The bacterial flagellar rod protein FlgB poses a problem of mixed chemistry. Its largely helical site sets aromatic and aliphatic side chains beside charged and polar ones, so a binder has to cover the greasy surface while making up for the water it strips from the polar groups. The binder here is a nanobody of 125 residues.

Target sequence: MTLFDKTIDTLSKSLDLHLLRQSVISDNIANAETPGFKARKVEFESELQRAVEANESGAMGPDVLSVEPNIVQDPHSEMGQDLNTVDMDREMAAMTKNEVQYSANTQMINKKFFFLKYAIGEGRN

Starting nanobody: QVQLVESGGGSVQAGGSLRLSCAASGNTSGIFLMGWFRQGPGKEREGVASITLQAGSTYYTDSVKGRFTISQDNAKNTIYLQMNSLKPEDTAMYFCAGIWRGRNGGYYEPSKLYWGRGTQVTVSS

This is the structural model for those sequences.
Amino acid sequence: MTLFDKTIDTLSKSLDLHLLRQSVISDNIANAETPGFKARKVEFESELQRAVEANESGAMGPDVLSVEPNIVQDPHSEMGQDLNTVDMDREMAAMTKNEVQYSANTQMINKKFFFLKYAIGEGRN
Amino acid sequence: QVQLVESGGGSVQAGGSLRLSCAASGNTSGIFLMGWFRQGPGKEREGVASITLQAGSTYYTDSVKGRFTISQDNAKNTIYLQMNSLKPEDTAMYFCAGIWRGRNGGYYEPSKLYWGRGTQVTVSS
């Protein structure tokens, strides 16, 4: 297993997690006027970072590919009169932030792919 | 597991156009990134264009921007490279490459890089 393979695995996992987050944000937005609906958010960055650090140091720890996201009610949401906790301004901001992070990750994985020609030849027979 | 087959290469006069295809077969559901590399006479292999199959995010080397377009047909696991305004310096063996990551019985598999055999493009002055 080479270092660039782990980088690709990490970036691929991050794309999956950002897609999940986008889906949950979209669900929140679609239910912005649904009485009783409770907004949710997806958390994964701390667990992903911990796995990356463990893999890079050779320490025992979770594999990057096995990281599972945590889906919780957003603790910063305030309940409206219809018992709905969706805050549209917060959801739109989260969507934008997630889109920027996803785009940055797709650019990084595309660029890493281009440089594989330089890394592939570094190994020995 | 995965086989990549290029087609569409040939000879063309400068200023002409060619369209390359790369069809993936086998266990293709795990392919998430594909692209084109080329190797000219006496030169090292270099990246040309790439695309993330889920997001459709594209990346190009500077020397082909505005002249080449990468695209995909998700239903066929096929990518294309439309090559316009061809120059003699575009003469090279063009290779398709893809990165696969799969899931087997709840376990993630490490990413694998697959190469096609290549298709020759020759641009005469």
């Amino acid at each position: 297993m080479t270092l660039f393979d782990k980088t690709i695995d990490t970036l691929s996992k991050s794309l999956d997690l950002h897609l999940l987050r986008q889906s949950v944000i979209s669900d929140n937005i679609a239910n912005a006027e649904t009485p009783g609906f409770k907004a949710r958010k997806v958390e994964f960055e701390s667990e992903l970072q911990r796995a990356v650090e463990a893999n890079e140091s050779g320490a025992m720890g979770p594999d990057v590919l096995s990281v599972e996201p945590n889906i919780v009610q957003d603790p910063h949401s305030e309940m409206g009169q219809d018992l709905n906790t969706v805050d549209m301004d917060r959801e739109m901001a989260a969507m934008t932030k997630n889109e920027v992070q996803y785009s940055a990750n797709t650019q990084m994985i595309n660029k890493k792919f281009f440089f594989l020609k330089y890394a592939i030849g570094e190994g020995r027979n | 597991q995965v086989q990549l087959v290029e087609s569409g290469g040939g000879s063309v006069q400068a200023g002409g156009s060619l369209r390359l295809s790369c069809a993936a077969s086998g266990n293709t559901s795990g392919i998430f990134l594909m692209g084109w590399f080329r190797q000219g006479p006496g030169k090292e292999r270099e990246g040309v264009a790439s695309i993330t199959l889920q997001a459709g995010s594209t990346y190009y080397t500077d020397s082909v921007k505005g002249r080449f377009t990468i695209s995909q047909d998700n239903a066929k696991n096929t990518i294309y490279l439309q090559m316009n305004s061809l120059k003699p310096e575009d003469t090279a063996m063009y290779f398709c490459a893809g990165i696969w990551r799969g899931r087997n019985g709840g376990y993630y598999e490490p990413s694998k890089l697959y190469w096609g055999r290549g298709t020759q493009v020759t641009v005469s002055s």

All structures and binding changes are computed predictions, not laboratory measurements. Numbering runs sequentially along each chain, without an antibody scheme.

At the outset, binder L33, F37, S50, A97 and I99 surround target F113. Binder S50 and S57 hydrogen-bond to target N110, and binder R101 forms a salt bridge with target D16. Each step mutates the parent sequence, meaning the best design so far.

## Step 1: G106Y

Consider G106Y, in CDR3. It is predicted to help binding. Glycine has no lasting contact, whereas tyrosine lies against target L20, E68 and P69 and hydrogen-bonds through its backbone to target K13. Its neighbours engage too, including binder R103, which pairs with target D16. The ring probably adds buried surface while the loss of glycine steadies the loop. G106Y enters the parent sequence.

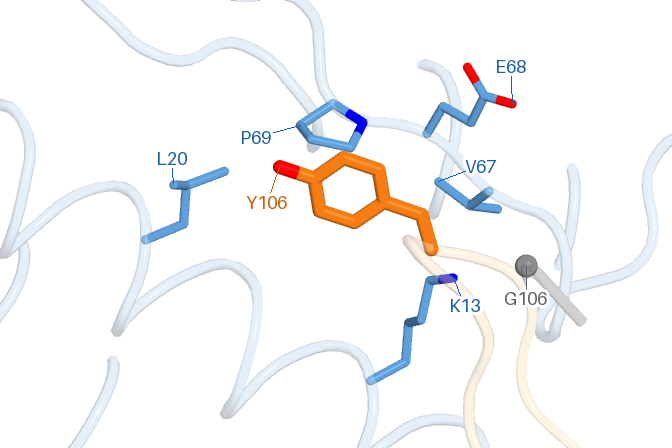
G106Y, with the old binder overlaid on the new pose, the old residue gray, the new one orange, and target K13, L20, V67, E68 and P69 blue. Only one of the repeated predictions is pictured each time, with dashes for its possible hydrogen bonds; the description keeps to bonds found in a majority of the models.

## Step 2: Y106L+P110W

Introduced into CDR3, Y106L+P110W is a severe setback for predicted binding. Leucine keeps none of the tyrosine's contacts, and tryptophan only grazes target L65, where proline rests in the parent sequence. Contacts from CDR2 to target L19 and T106 also lapse. Either mutation could be responsible, and neither is kept.

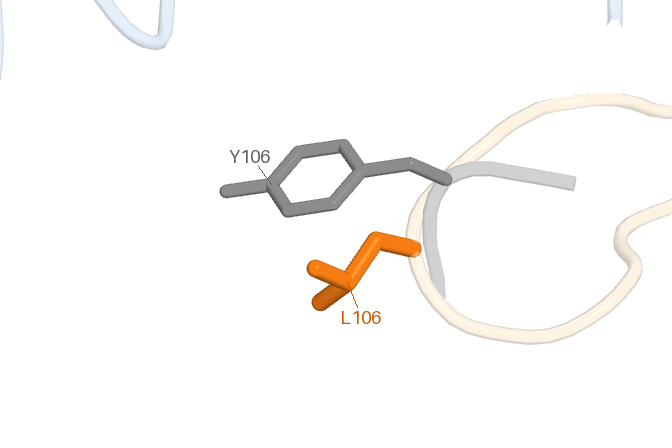
Y106L, with the old binder overlaid on the new pose and no target residue near enough to draw.

## Step 3: T52D

If T52D is introduced into CDR2, binding is expected to weaken sharply. Threonine skims target T106, I109 and N110. Aspartate hydrogen-bonds to target Y102 and T106, while binder S57 loses its bond to T106. The new bonds may not repay the cost of removing water from a carboxylate. Threonine stays.

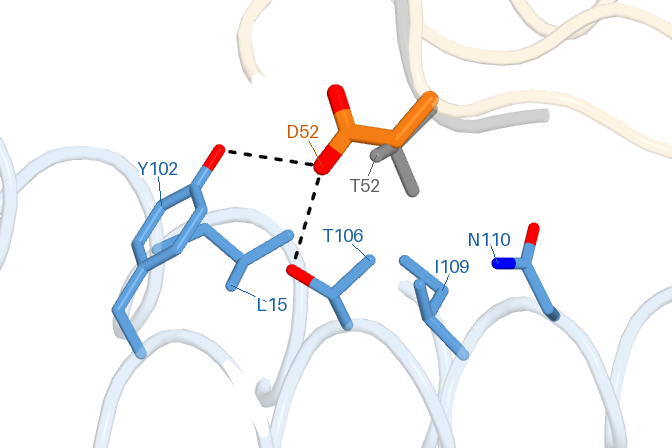
T52D among target L15, Y102, T106, I109 and N110.

## Step 4: G35W+R103Y

Take G35W+R103Y, in CDR1 and CDR3. The pair badly hurts predicted binding and is discarded. In the parent sequence, G35 lies just within reach of target F113, and R103 pairs with target D16. The mutant cannot be placed reliably, so its contacts are unknown. Crowding near target F113 and loss of the salt bridge are both plausible causes.

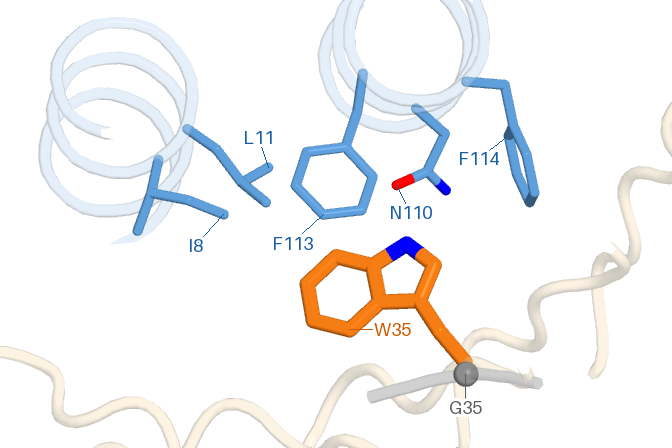
G35W with target I8, L11, N110, F113 and F114.

## Step 5: Y59I

In this binder, Y59I is a neutral change for modelled binding. Like tyrosine, isoleucine at this CDR2 position covers target N110, K111 and F114, suggesting that nonpolar bulk serves without a ring or hydroxyl. Binder L33 and T52 gain contacts, while S57 lets go of target T106. The parent sequence keeps tyrosine.

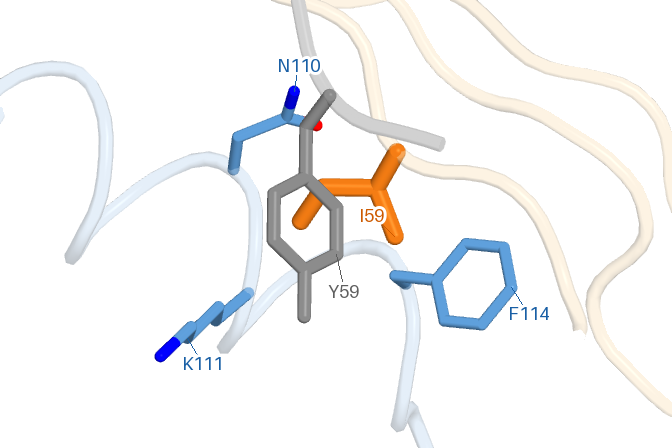
Y59I beside target N110, K111 and F114.

## Step 6: T52L

If T52L is introduced, predicted binding stays about the same. Leucine turns threonine's glancing contact into packing against target L15, T106 and I109, but binder S57 again loses its bond to T106. Since that loss is tolerated here, charge is the likelier reason for aspartate's penalty. T52L is not carried forward.

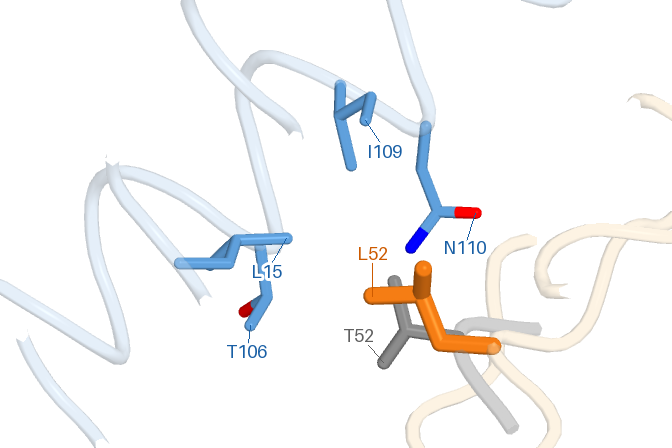
T52L near target L15, T106, I109 and N110.

## Step 7: L33P

Consider L33P, in CDR1. It is predicted to hurt binding. Proline retains leucine's contact with target F113 and adds I109, but neighbouring binder F32 comes away from target S12 and I109. Proline restricts the backbone and lacks an amide hydrogen, which may distort this segment. Leucine remains.

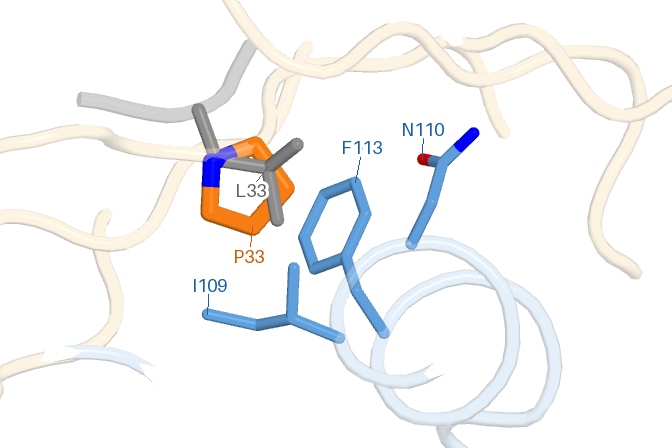
L33P beside target I109, N110 and F113.

## Step 8: K112D

Introduced into CDR3, K112D is a setback for computed binding and is dropped. Lysine only brushes target L3 and F4, whereas aspartate forms a salt bridge with target R124. Meanwhile binder Y106 loses its packing against target E68, and binder S57 against target T106. The new ion pair may come at the expense of fit elsewhere.

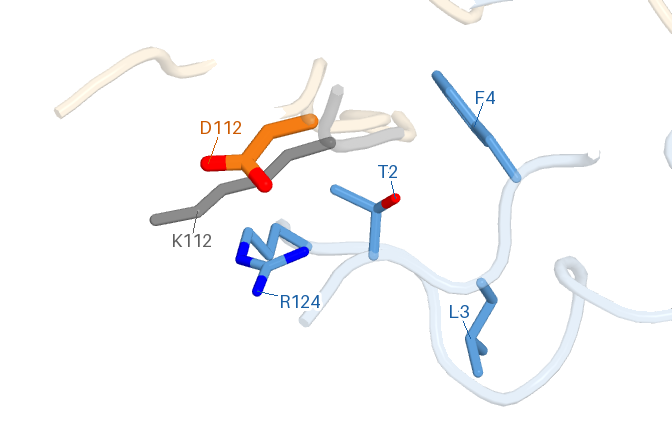
K112D with target T2, L3, F4 and R124.

## Step 9: Y106Q

If Y106Q is introduced, binding is expected to weaken. Glutamine finds no stable partner where tyrosine meets target K13, L20, E68 and P69. Binder R103 also loses its salt bridge to target D16, and binder Y108 its backbone bond to target L65. As leucine also fails to make contact here, the broad ring seems to be what seats this stretch of CDR3. Tyrosine is retained.

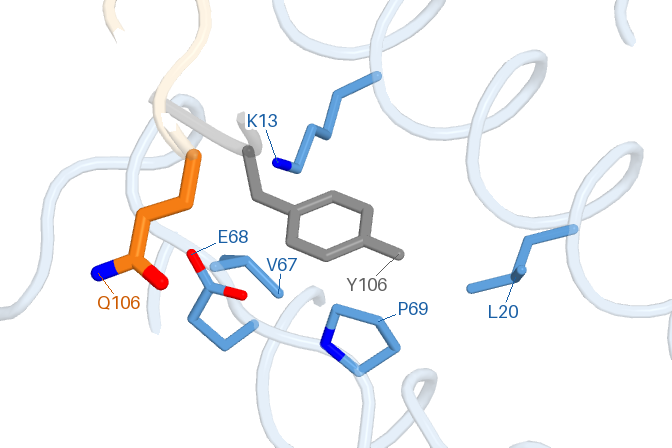
Y106Q near target K13, L20, V67, E68 and P69.

## Step 10: Y107R

Take Y107R, also in CDR3. It helps predicted binding and joins the parent sequence. Tyrosine leans on target S66 and hydrogen-bonds to E68. Arginine instead hydrogen-bonds to S66, and binder L33 gains contact with target I109. A positive charge may suit the vicinity of target E68, although no salt bridge appears.

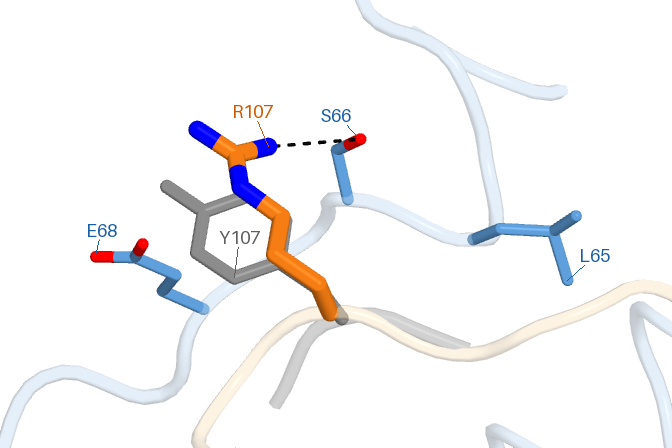
Y107R beside target L65, S66 and E68.

## Step 11: K112S

Introduced into the new parent sequence, K112S is a setback for predicted binding. Neither residue holds a persistent target contact, and the only loss is between binder L33 and target I109, so the contacts explain little. With aspartate also unfavorable, lysine may contribute through its charge or through loop shape. It stays.

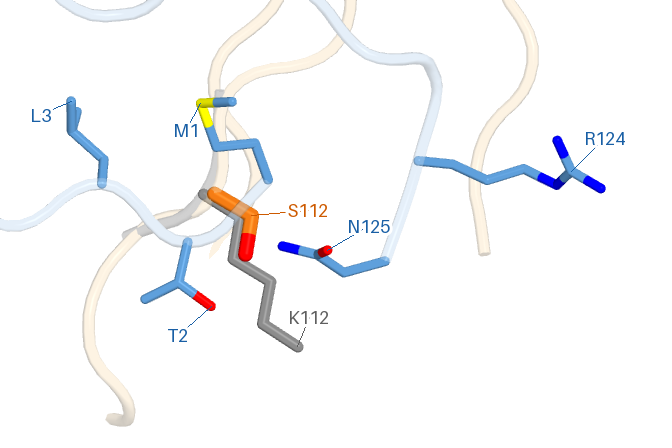
K112S with target M1, T2, L3, R124 and N125.

## Step 12: A97V+R101N

If A97V+R101N is introduced into CDR3, modelled binding weakens. Valine meets target F113 as alanine does, while asparagine exchanges arginine's salt bridge to target D16 for a hydrogen bond to target S12. The missing ion pair is a likely cause, but its effect cannot be separated from valine's extra bulk. Both mutations are set aside.

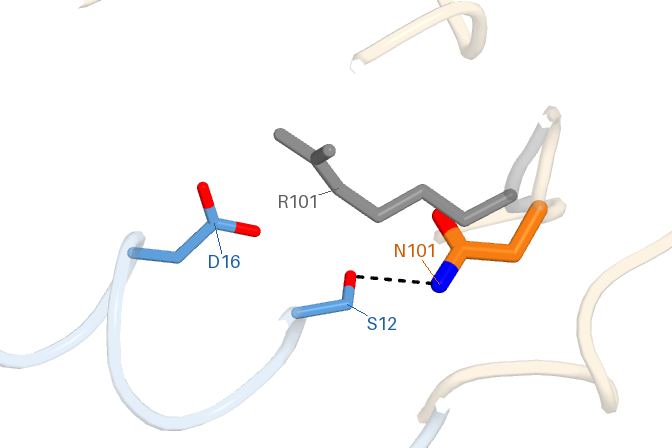
R101N near target S12 and D16.

## Step 13: I99V

Consider I99V, in CDR3. It leaves predicted binding essentially unchanged. The shorter side chain no longer reaches target I8 but still lies against F113, which suggests that the contact with I8 is dispensable. The parent sequence keeps isoleucine.

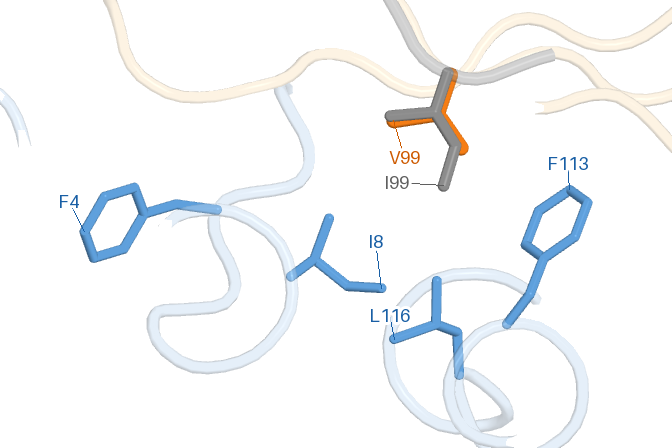
I99V among target F4, I8, F113 and L116.

## Step 14: Y108V+Y114V

Introduced into CDR3, Y108V+Y114V is a major setback for computed binding and is rejected. Binder V108 preserves the packing and backbone bond with target L65, but loses tyrosine's contacts with target K13 and D16, including the hydrogen bond to D16. Binder position 114 has no regular partner before or after. This points toward position 108, though Y114 could matter for the nanobody's own structure.

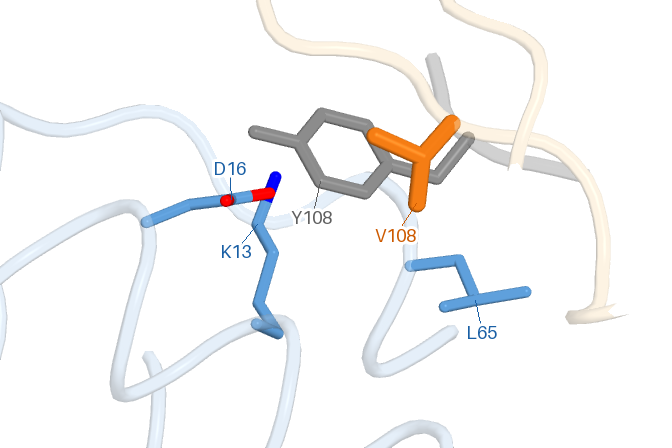
Y108V beside target K13, D16 and L65.

## Step 15: L113M

If L113M is introduced into CDR3, binding is predicted to weaken. Leucine lightly touches target F113 and L116. Methionine settles against target F113 and K117, binder F37 also reaches K117, and binder A97 parts from F113. These exchanges do not clearly explain the decline, although ordering a flexible methionine may carry a cost. The mutation is not kept.

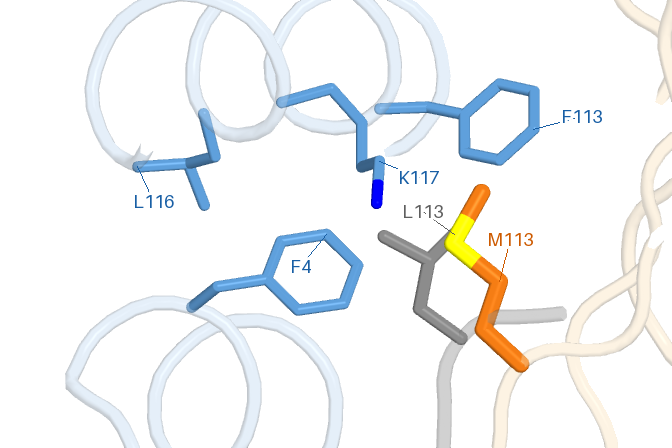
L113M with target F4, F113, L116 and K117.

## Step 16: E109R+L113Y

Take E109R+L113Y, both in CDR3. The pair is predicted to help binding, and both mutations are kept. Binder position 109 remains at the fringe of target L65 despite its reversed charge. Tyrosine replaces leucine's light touch with packing against target F4, D5 and L116 and a hydrogen bond to D5. Binder S50 and I51 also gain hydrogen bonds to target N110.

The contacts suggest that tyrosine suits this partly greasy, partly acidic patch, but neither mutation is tested alone. Binder A97 again parts from target F113, so that loss by itself probably does not account for the methionine result.

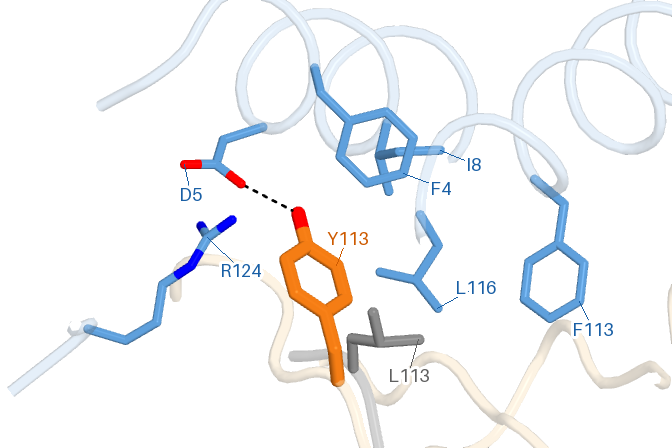
L113Y among target F4, D5, I8, F113, L116 and R124.

## The resulting design

The best design carries G106Y+Y107R+E109R+L113Y, all in CDR3. Its predicted binding is far better than that of the starting nanobody, and its interface is modelled with confidence.

Final sequence: QVQLVESGGGSVQAGGSLRLSCAASGNTSGIFLMGWFRQGPGKEREGVASITLQAGSTYYTDSVKGRFTISQDNAKNTIYLQMNSLKPEDTAMYFCAGIWRGRNGYRYRPSKYYWGRGTQVTVSS

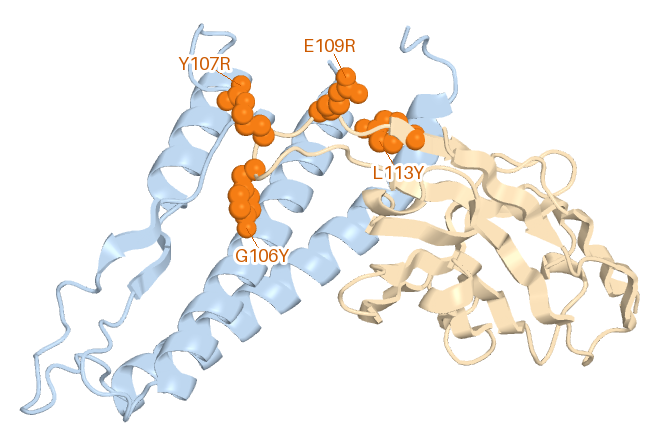
The whole final complex, with the target pale blue, the binder pale orange and the side chains that differ from the start as orange spheres.

## What FlgB asks of a binder

The predictions favor a nonpolar cover over target I109, F113 and F114, supplied by binder F32, L33, F37, Y59 and I99. Isoleucine at 59 or valine at 99 serves about equally well. Alongside it, small polar side chains at binder positions 50 and 57 hydrogen-bond to target N110.

In CDR3 they favor tyrosines and positive charge. Binder Y106 spans target L20, E68 and P69, binder Y108 links target K13, D16 and L65, and binder R101 and R103 pair with target D16. Arginine at 107 and lysine at 112 are preferred, though neither holds a steady contact in the final complex. Binder Y113, against target F4, D5 and L116, is favored in combination with R109.

The predictions argue against aspartate at binder position 52, proline at 33, glutamine at 106, aspartate or serine at 112, and methionine at 113. Paired mutations also counsel caution over adding bulk at 35 or 110 and over removing R101, R103 or Y108. A new hydrogen bond or salt bridge is no guarantee of better predicted binding, and has to be weighed against the water it displaces and the contacts it disturbs.